Antibody substitutions against a DNA ligase BRCT domain

A helical arginine stands beside the loops that form much of this binding site on the BRCT domain of Haloquadratum walsbyi DNA ligase. The binder is an antibody Fv. All structures and binding effects here are computed, and none is measured in a laboratory.

Target sequence: TTNAPLSDLTFVFTGSLSVPRTTATTYIERHGGNATGSVSSNTDYLVIGDNPGSTKRIDAERNDVPEIDETEFTELLAEHDDTLTWPP

Starting design: VH: EVQLVQSGAEVKKPGSSVKVSCKASGGSFSRSSISWVRQAPGQGLEWMGVIRPLYGTANYAQKFQGRVTITADESTSTAYMELSSLRSEDTAVYYCARKPSSTSGFEPRYYWGQGTLVTVSS VL: NFMLTQPHSVSESPGKTVTISCTRSSGDIGDNAVQWYQQRPGSAPTTVIYDNDKRPSGVPDRFSGSIDSSSNSASLTISGLKTEDEADYYCQSIDDDTNTWVFGGGTKLTVL

Backbone model:
């Protein structure tokens, strides 16, 4: 629905983003998505900031989870709803 | 090549402010991150904050929140760090450190400026 | 949130190998990339290892980095020690929750 444009999407974040982690996770959840602390086969995207660690990237490779940077994340949000802006 | 050139040394009185510049070359300025780090005499490295010019956002270490302002001027490829209400314990060498974007063709690691000595004395 | 702990000093003879540790107090060492910086007296820091184990162009291959999840630590290893390696070494990582850098306290390497 338009009030939950990220419904059914699961995100994991790694590395330093343009906003604090809690701002990022709150944003996902406010729009109906799920933000988790670890990568699984249920993860739709791993969002990569600066200096990402190796653990989540290895897990993303193992689970065939796409890695996207913050620019790609911004584009992804706009694809789901053109009113979604990043950073908030 | 990635280069960071900082402004010259300054001597300041307590209670005043200092603004140090960091001119970057090499790669996209807007797509990089620029951090400011200081080092008091005989002490270790202390992170002050970061700016990411593409997003126009800055983040600061809690210790400096309210006293530091980090800005960037994309037209001159220059980042600035302004520290207000100076005290004698702010005497330090101030460094900028820049990580260019991974798409720039440069190694995605931190390159350091030469440092700017700021002395706060009465 | 987390701290990075380094030994205050280490020393070793020329030609030998030294390892400088960097232990993360909470969370996993693998959650964020670790950088290592070398700072000679009177000079700006320079990067000798980034992204845990990558060596910048121009840094001798006797410098290597690693992380170990079991000890929750990063290590900088310098083999074939030379007197010019005498410097302070800092590890650094990022706290994703607060978007802040975390430095280790620094290790003074003496080559004697």
């Amino acid at each position: 629905t338009t009030n939950a444009p990220l419904s059914d999407l699961t995100f994991v974040f790694t590395g330093s983003l343009s906003v604090p982690r809690t701002t990022a996770t709150t944003y996902i959840e406010r729009h109906g998505g799920n933000a988790t602390g670890s990568v699984s086969s249920n993860t739709d995207y791993l969002v990569i900031g600066d200096n990402p660690g190796s653990t989540k990237r290895i897990d993303a490779e193992r689970n065939d989870v796409p890695e996207i940077d913050e620019t790609e994340f911004t584009e992804l949000l706009a694809e789901h709803d053109d009113t979604l802006t990043w950073p908030p | 090549e990635v280069q960071l050139v900082q402004s010259g040394a300054e001597v300041k009185k307590p209670g005043s402010s200092v603004k140090v510049s960091c001119k970057a070359s090499g790669g996209s300025f807007s797509r990089s991150s620029i951090s400011w780090v200081r080092q008091a005499p005989g002490q270790g490295l202390e992170w002050m904050g970061v700016i990411r010019p593409l997003y126009g956002t800055a983040n600061y270490a809690q210790k400096f929140q309210g006293r530091v302002t980090i800005t960037a001027d994309e037209s001159t490829s220059t980042a600035y760090m302004e520290l207000s209400s100076l005290r004698s314990e702010d005497t330090a060498v101030y460094y900028c450190a820049r990580k260019p974007s991974s798409t720039s063709g440069f190694e995605p690691r931190y390159y350091w400026g030469q440092g700017t000595l700021v002395t706060v004395s009465s | 949130n987390f701290m990075l702990t380094q030994p205050h000093s280490v020393s070793e003879s020329p030609g030998k190998t030294v390892t400088i540790s960097c232990t993360r107090s909470s969370g996993d060492i693998g959650d964020n990339a670790v950088q290592w910086y070398q700072q000679r007296p009177g000079s700006a820091p320079t990067t000798v290892i980034y992204d845990n184990d990558k060596r910048p162009s121009g840094v001798p291959d006797r410098f290597s980095g690693s992380i170990d999840s079991s000890s929750n630590s990063a290590s900088l290893t310098i083999s074939g020690l030379k007197t010019e390696d005498e410097a302070d070494y800092y590890c650094q990582s990022i706290d994703d929750d607060t978007n802040t850098w975390v430095f280790g306290g620094g290790t003074k390497l003496t080559v004697l």

Numbering is sequential along each chain. Antibody positions are marked VH or VL, and the residues they contact are the target's. Each mutant is made from the template, the best design so far, and compared with it.

VL A33 packs against N51 and bonds to its backbone, while VL N99 hydrogen-bonds to S16, L17 and V19. With A to D at position 33 and N to G at position 99, would you expect a stronger or weaker binder?

Prediction: Weaker. No reliable pose emerges, so the contacts cannot show which substitution is responsible.

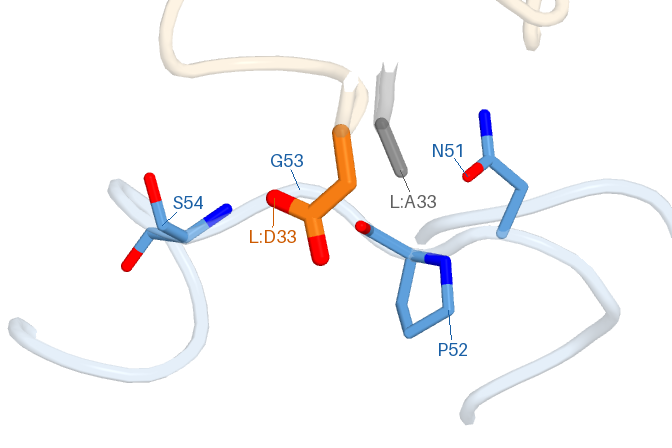
VL A to D at position 33, old side chain gray and new orange, with target N51, P52, G53 and S54 in blue. Dashes in these pictures mark polar contacts in a single prediction; some don't hold up in repeat predictions, and the text doesn't count them.

What is the binding outcome of K to F at VH position 99, where lysine only grazes D50 and N51?

Prediction: An improvement, and this mutant becomes the template. Phenylalanine rests against both residues, and new salt bridges join VH R52 to D50 and VL D51 to R57. The ring probably offers this loop a firmer surface than flexible lysine does.

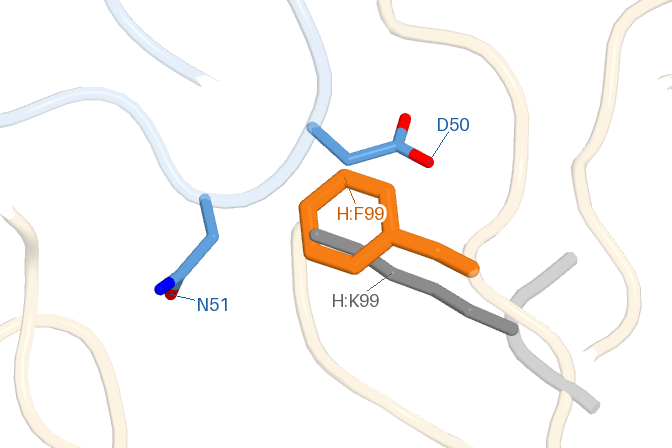
VH K to F at position 99, with target D50 and N51.

VH S102 hydrogen-bonds to D69, while VL D96 bonds to the G15 backbone and pairs with R21. Would S to R at position 102 plus D to E at position 96 bind better or worse than the template?

Prediction: Better, and both carry forward. Arginine reaches the E67 backbone and forms a salt bridge with E72. Glutamate keeps its predecessor's partners, adding a backbone bond with R21 and a salt bridge with K56. Longer reach may help at either position.

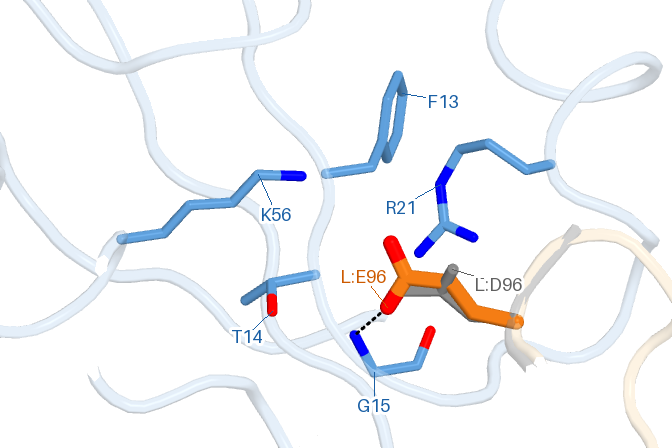
VL D to E at position 96, with target G15, R21 and K56.

VL E96 now pairs with R21 and K56. Does E to R at position 96 improve binding, or is it a liability?

Prediction: It is a severe liability. The complex has no dependable pose, plausibly because a positive side chain now faces two positive target residues.

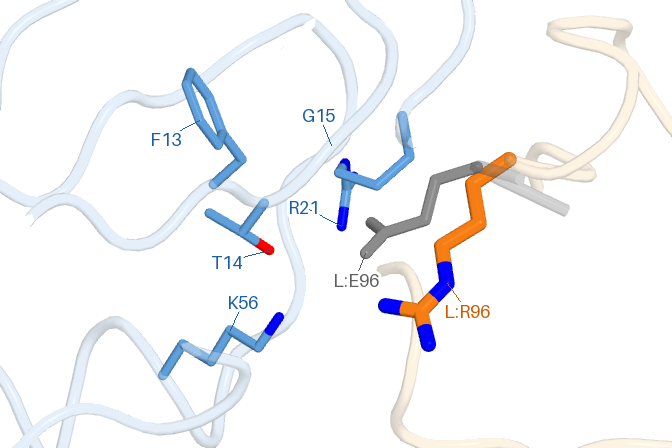
VL E to R at position 96, with target R21 and K56.

VH R52 bonds to the S16 and L17 backbones and pairs with D50. If my budget covers only improvements, does R to Y at position 52 qualify, combined with E to R at VL position 96, the partner of R21 and K56?

Prediction: It doesn't; binding goes down. Tyrosine keeps the L17 bond but loses S16 and D50, and VL R96 sits near like charges. Either could hurt. The contacts do not explain why the pair costs less than the VL substitution alone.

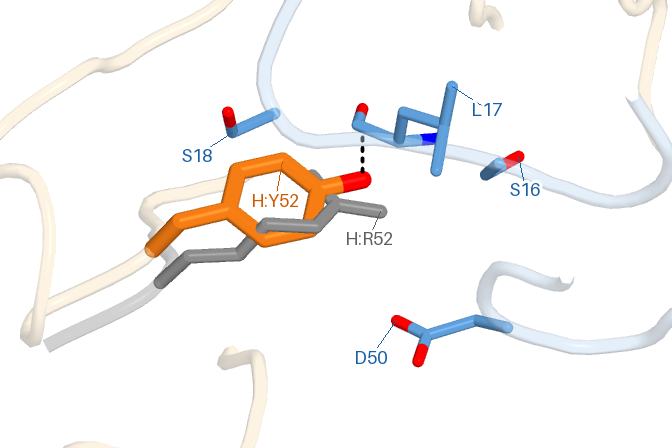
VH R to Y at position 52, with target S16, L17, S18 and D50.

VH R52 holds S16, L17 and D50, and VH F99 lies against D50 and N51. Which better describes R to H at position 52 with F to K at position 99: a stronger binder or a weaker one?

Prediction: A weaker one. Histidine touches only S18, and lysine scarcely meets its loop. New contacts from VH Y55 apparently fail to compensate.

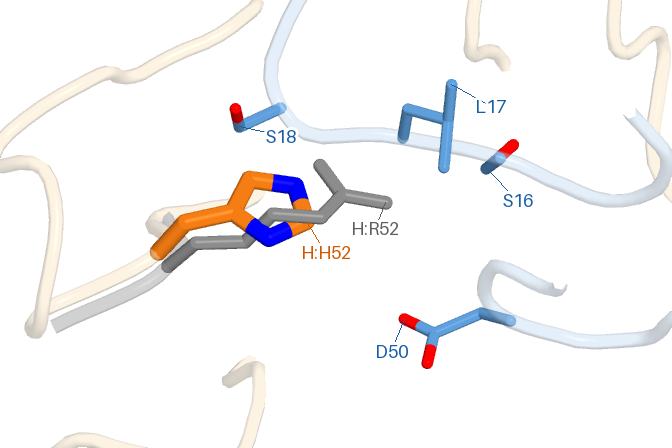
VH R to H at position 52, with target S16, L17, S18 and D50.

If R to L at VH position 52 alone replaces that partner of S16, L17 and D50, is the result stronger or weaker?

Prediction: Weaker. Leucine keeps the packing against S18 but makes no polar contacts, suggesting that bulk alone is insufficient here.

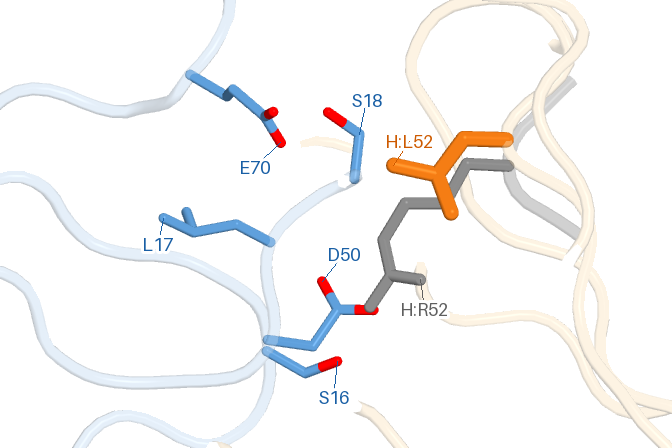
VH R to L at position 52, with target S16, L17, S18 and D50.

VL A33 bonds to N51 through its own backbone. What is the outcome of A to G at position 33?

Prediction: An improvement, giving a new template. Glycine retains that bond and adds a backbone bond with P52. Losing the methyl group may let the two loops fit together more easily.

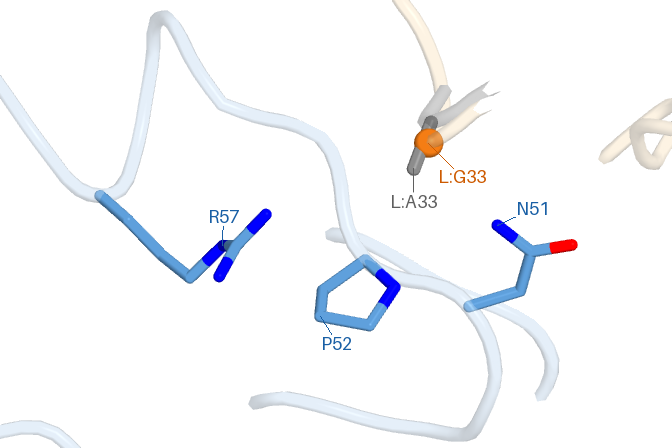
VL A to G at position 33, with target N51, P52 and R57.

VH Y55 leans on S18, E70 and P87, and VH F99 on D50 and N51. Would Y to W at position 55 with F to K at position 99 bind better or worse?

Prediction: Much worse, with no trustworthy pose. Tryptophan may crowd its site, or the missing phenylalanine may matter more; this mutant cannot separate them.

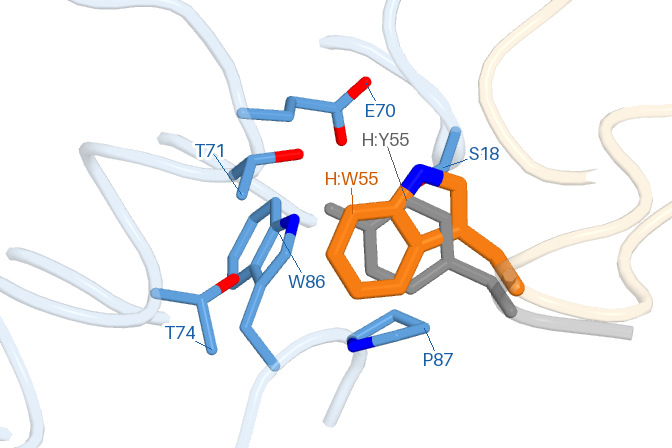
VH Y to W at position 55, with target S18, E70, W86 and P87.

VL N32 hydrogen-bonds to the N51 backbone. Does N to D at position 32 help binding, or is it a liability?

Prediction: It is a major liability. Aspartate hardly reaches N51, and the bonds from VL G33 to P52 and VL Q35 to N51 disappear. A likely reason is that aspartate cannot donate a hydrogen bond as the amide does.

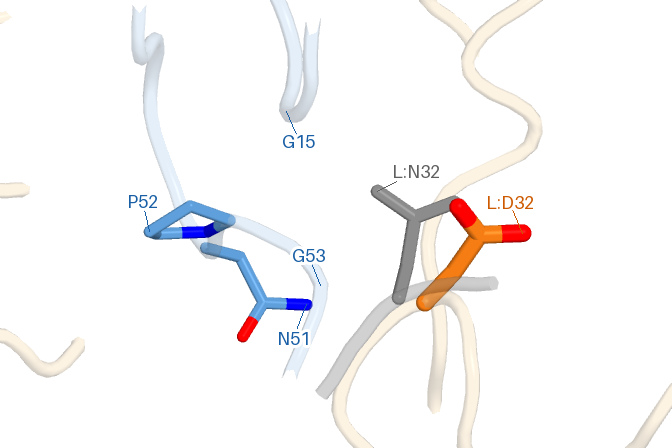
VL N to D at position 32, with target G15, N51 and P52.

VH F99 covers D50 and N51, while VH R102 contacts I48, E67, D69 and E72. Does F to K at position 99 with R to S at position 102 merit a budget reserved for improvements?

Prediction: It doesn't; binding falls sharply. No convincing pose remains, perhaps because ring packing and a salt bridge are removed together.

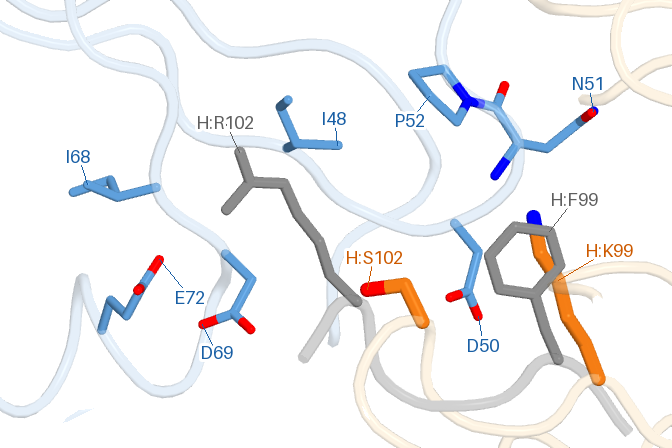
VH F to K at position 99 and R to S at position 102, with target D50, N51, D69 and E72.

VL G33 bonds through its backbone to N51 and P52. Does G to D at position 33 make a stronger binder or a weaker one?

Prediction: A weaker one. Aspartate keeps both bonds and adds contacts with P52, G53 and S54, so its contacts do not explain the loss. Burying a charge or restricting the backbone may outweigh them.

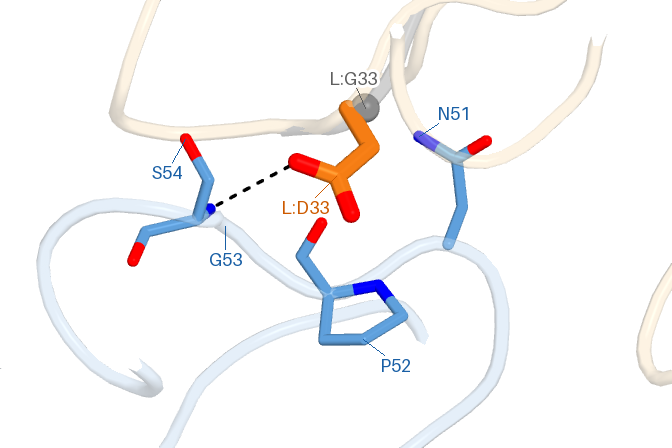
VL G to D at position 33, with target N51, P52, G53 and S54.

VL N52 hydrogen-bonds to S54. With N to D at position 52, would you call the result stronger or weaker?

Prediction: Stronger, and it becomes the template. Aspartate packs against S54 and bonds to both its side chain and its backbone. A carboxylate probably suits these neighboring hydrogen-bond donors.

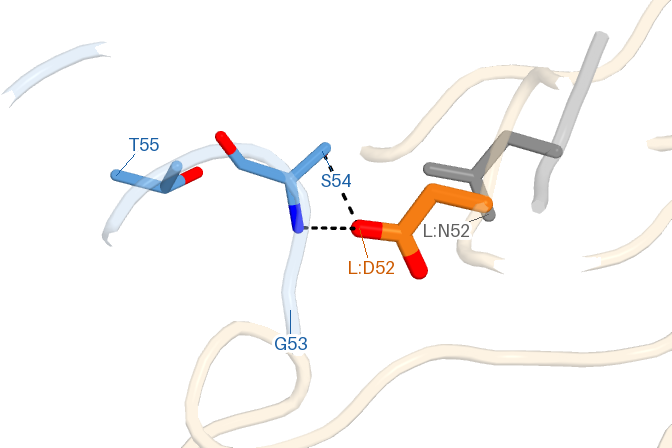
VL N to D at position 52, with target G53, S54 and T55.

VH R52 engages S16, L17, S18 and D50, and VL G33 bonds to the N51 backbone. What comes of R to K at position 52 with G to A at position 33?

Prediction: A reduction in binding. Lysine keeps the D50 salt bridge and S16 backbone bond but loses the bonds to L17 and the S16 side chain. Alanine presses against N51. Both the lost bonds and the restored methyl could contribute.

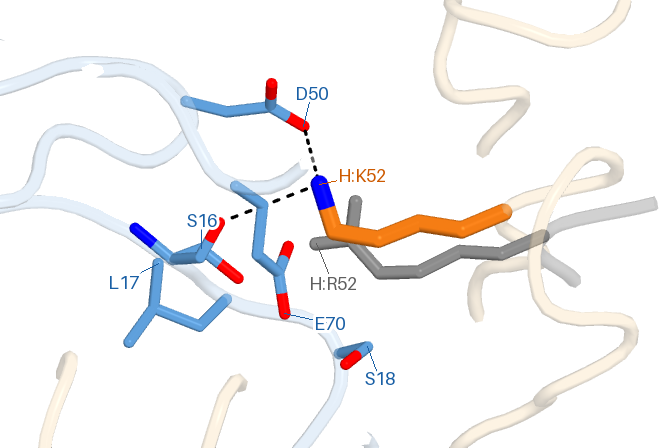
VH R to K at position 52, with target S16, L17, S18 and D50.

VL N99 bonds to S16 and the L17 backbone. Would N to W at position 99 bind better or worse than the template?

Prediction: Far worse. Tryptophan keeps the L17 bond and lies against S18 but loses S16. A compact amide seems to fit this polar loop better.

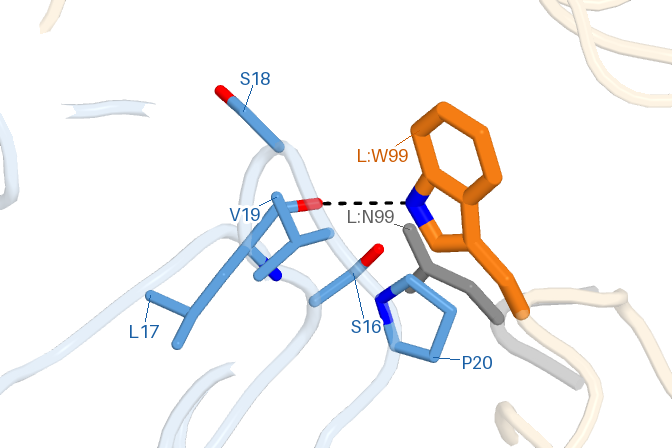
VL N to W at position 99, with target S16, L17 and S18.

The best design carries VH F99 and R102 with VL G33, D52 and E96. It is predicted to bind far better than the start, with a confidently modelled interface.

Final design: VH: EVQLVQSGAEVKKPGSSVKVSCKASGGSFSRSSISWVRQAPGQGLEWMGVIRPLYGTANYAQKFQGRVTITADESTSTAYMELSSLRSEDTAVYYCARFPSRTSGFEPRYYWGQGTLVTVSS VL: NFMLTQPHSVSESPGKTVTISCTRSSGDIGDNGVQWYQQRPGSAPTTVIYDDDKRPSGVPDRFSGSIDSSSNSASLTISGLKTEDEADYYCQSIDEDTNTWVFGGGTKLTVL

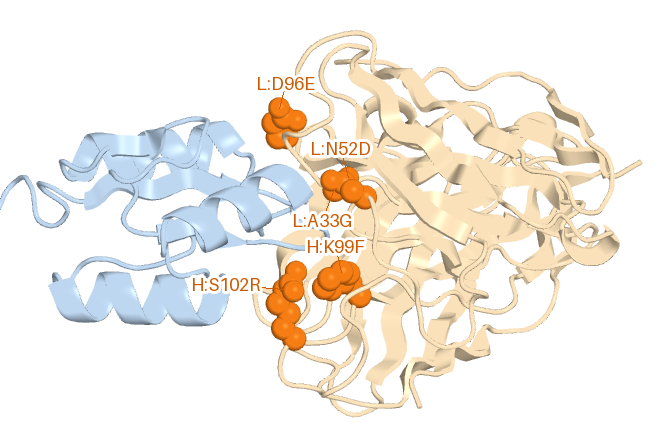
The final complex, target pale blue and binder pale orange, with side chains that differ from the start as orange spheres.

What does this target want from a binder? Along its G15 to S18 loop, the predictions favor hydrogen-bonding side chains: asparagine at VL positions 32 and 99, and arginine at VH position 52, which also pairs with D50. Along its D50 to S54 loop, they favor phenylalanine at VH position 99, glycine at VL position 33 and aspartate at VL position 52. Glutamate at VL position 96, beside R21, and arginine at VH position 102, against I48, are favored as a pair.

The predictions argue against positive charge facing R21, a purely hydrophobic side chain at VH position 52, a bulky ring at VL position 99, and aspartate at VL position 32 or 33.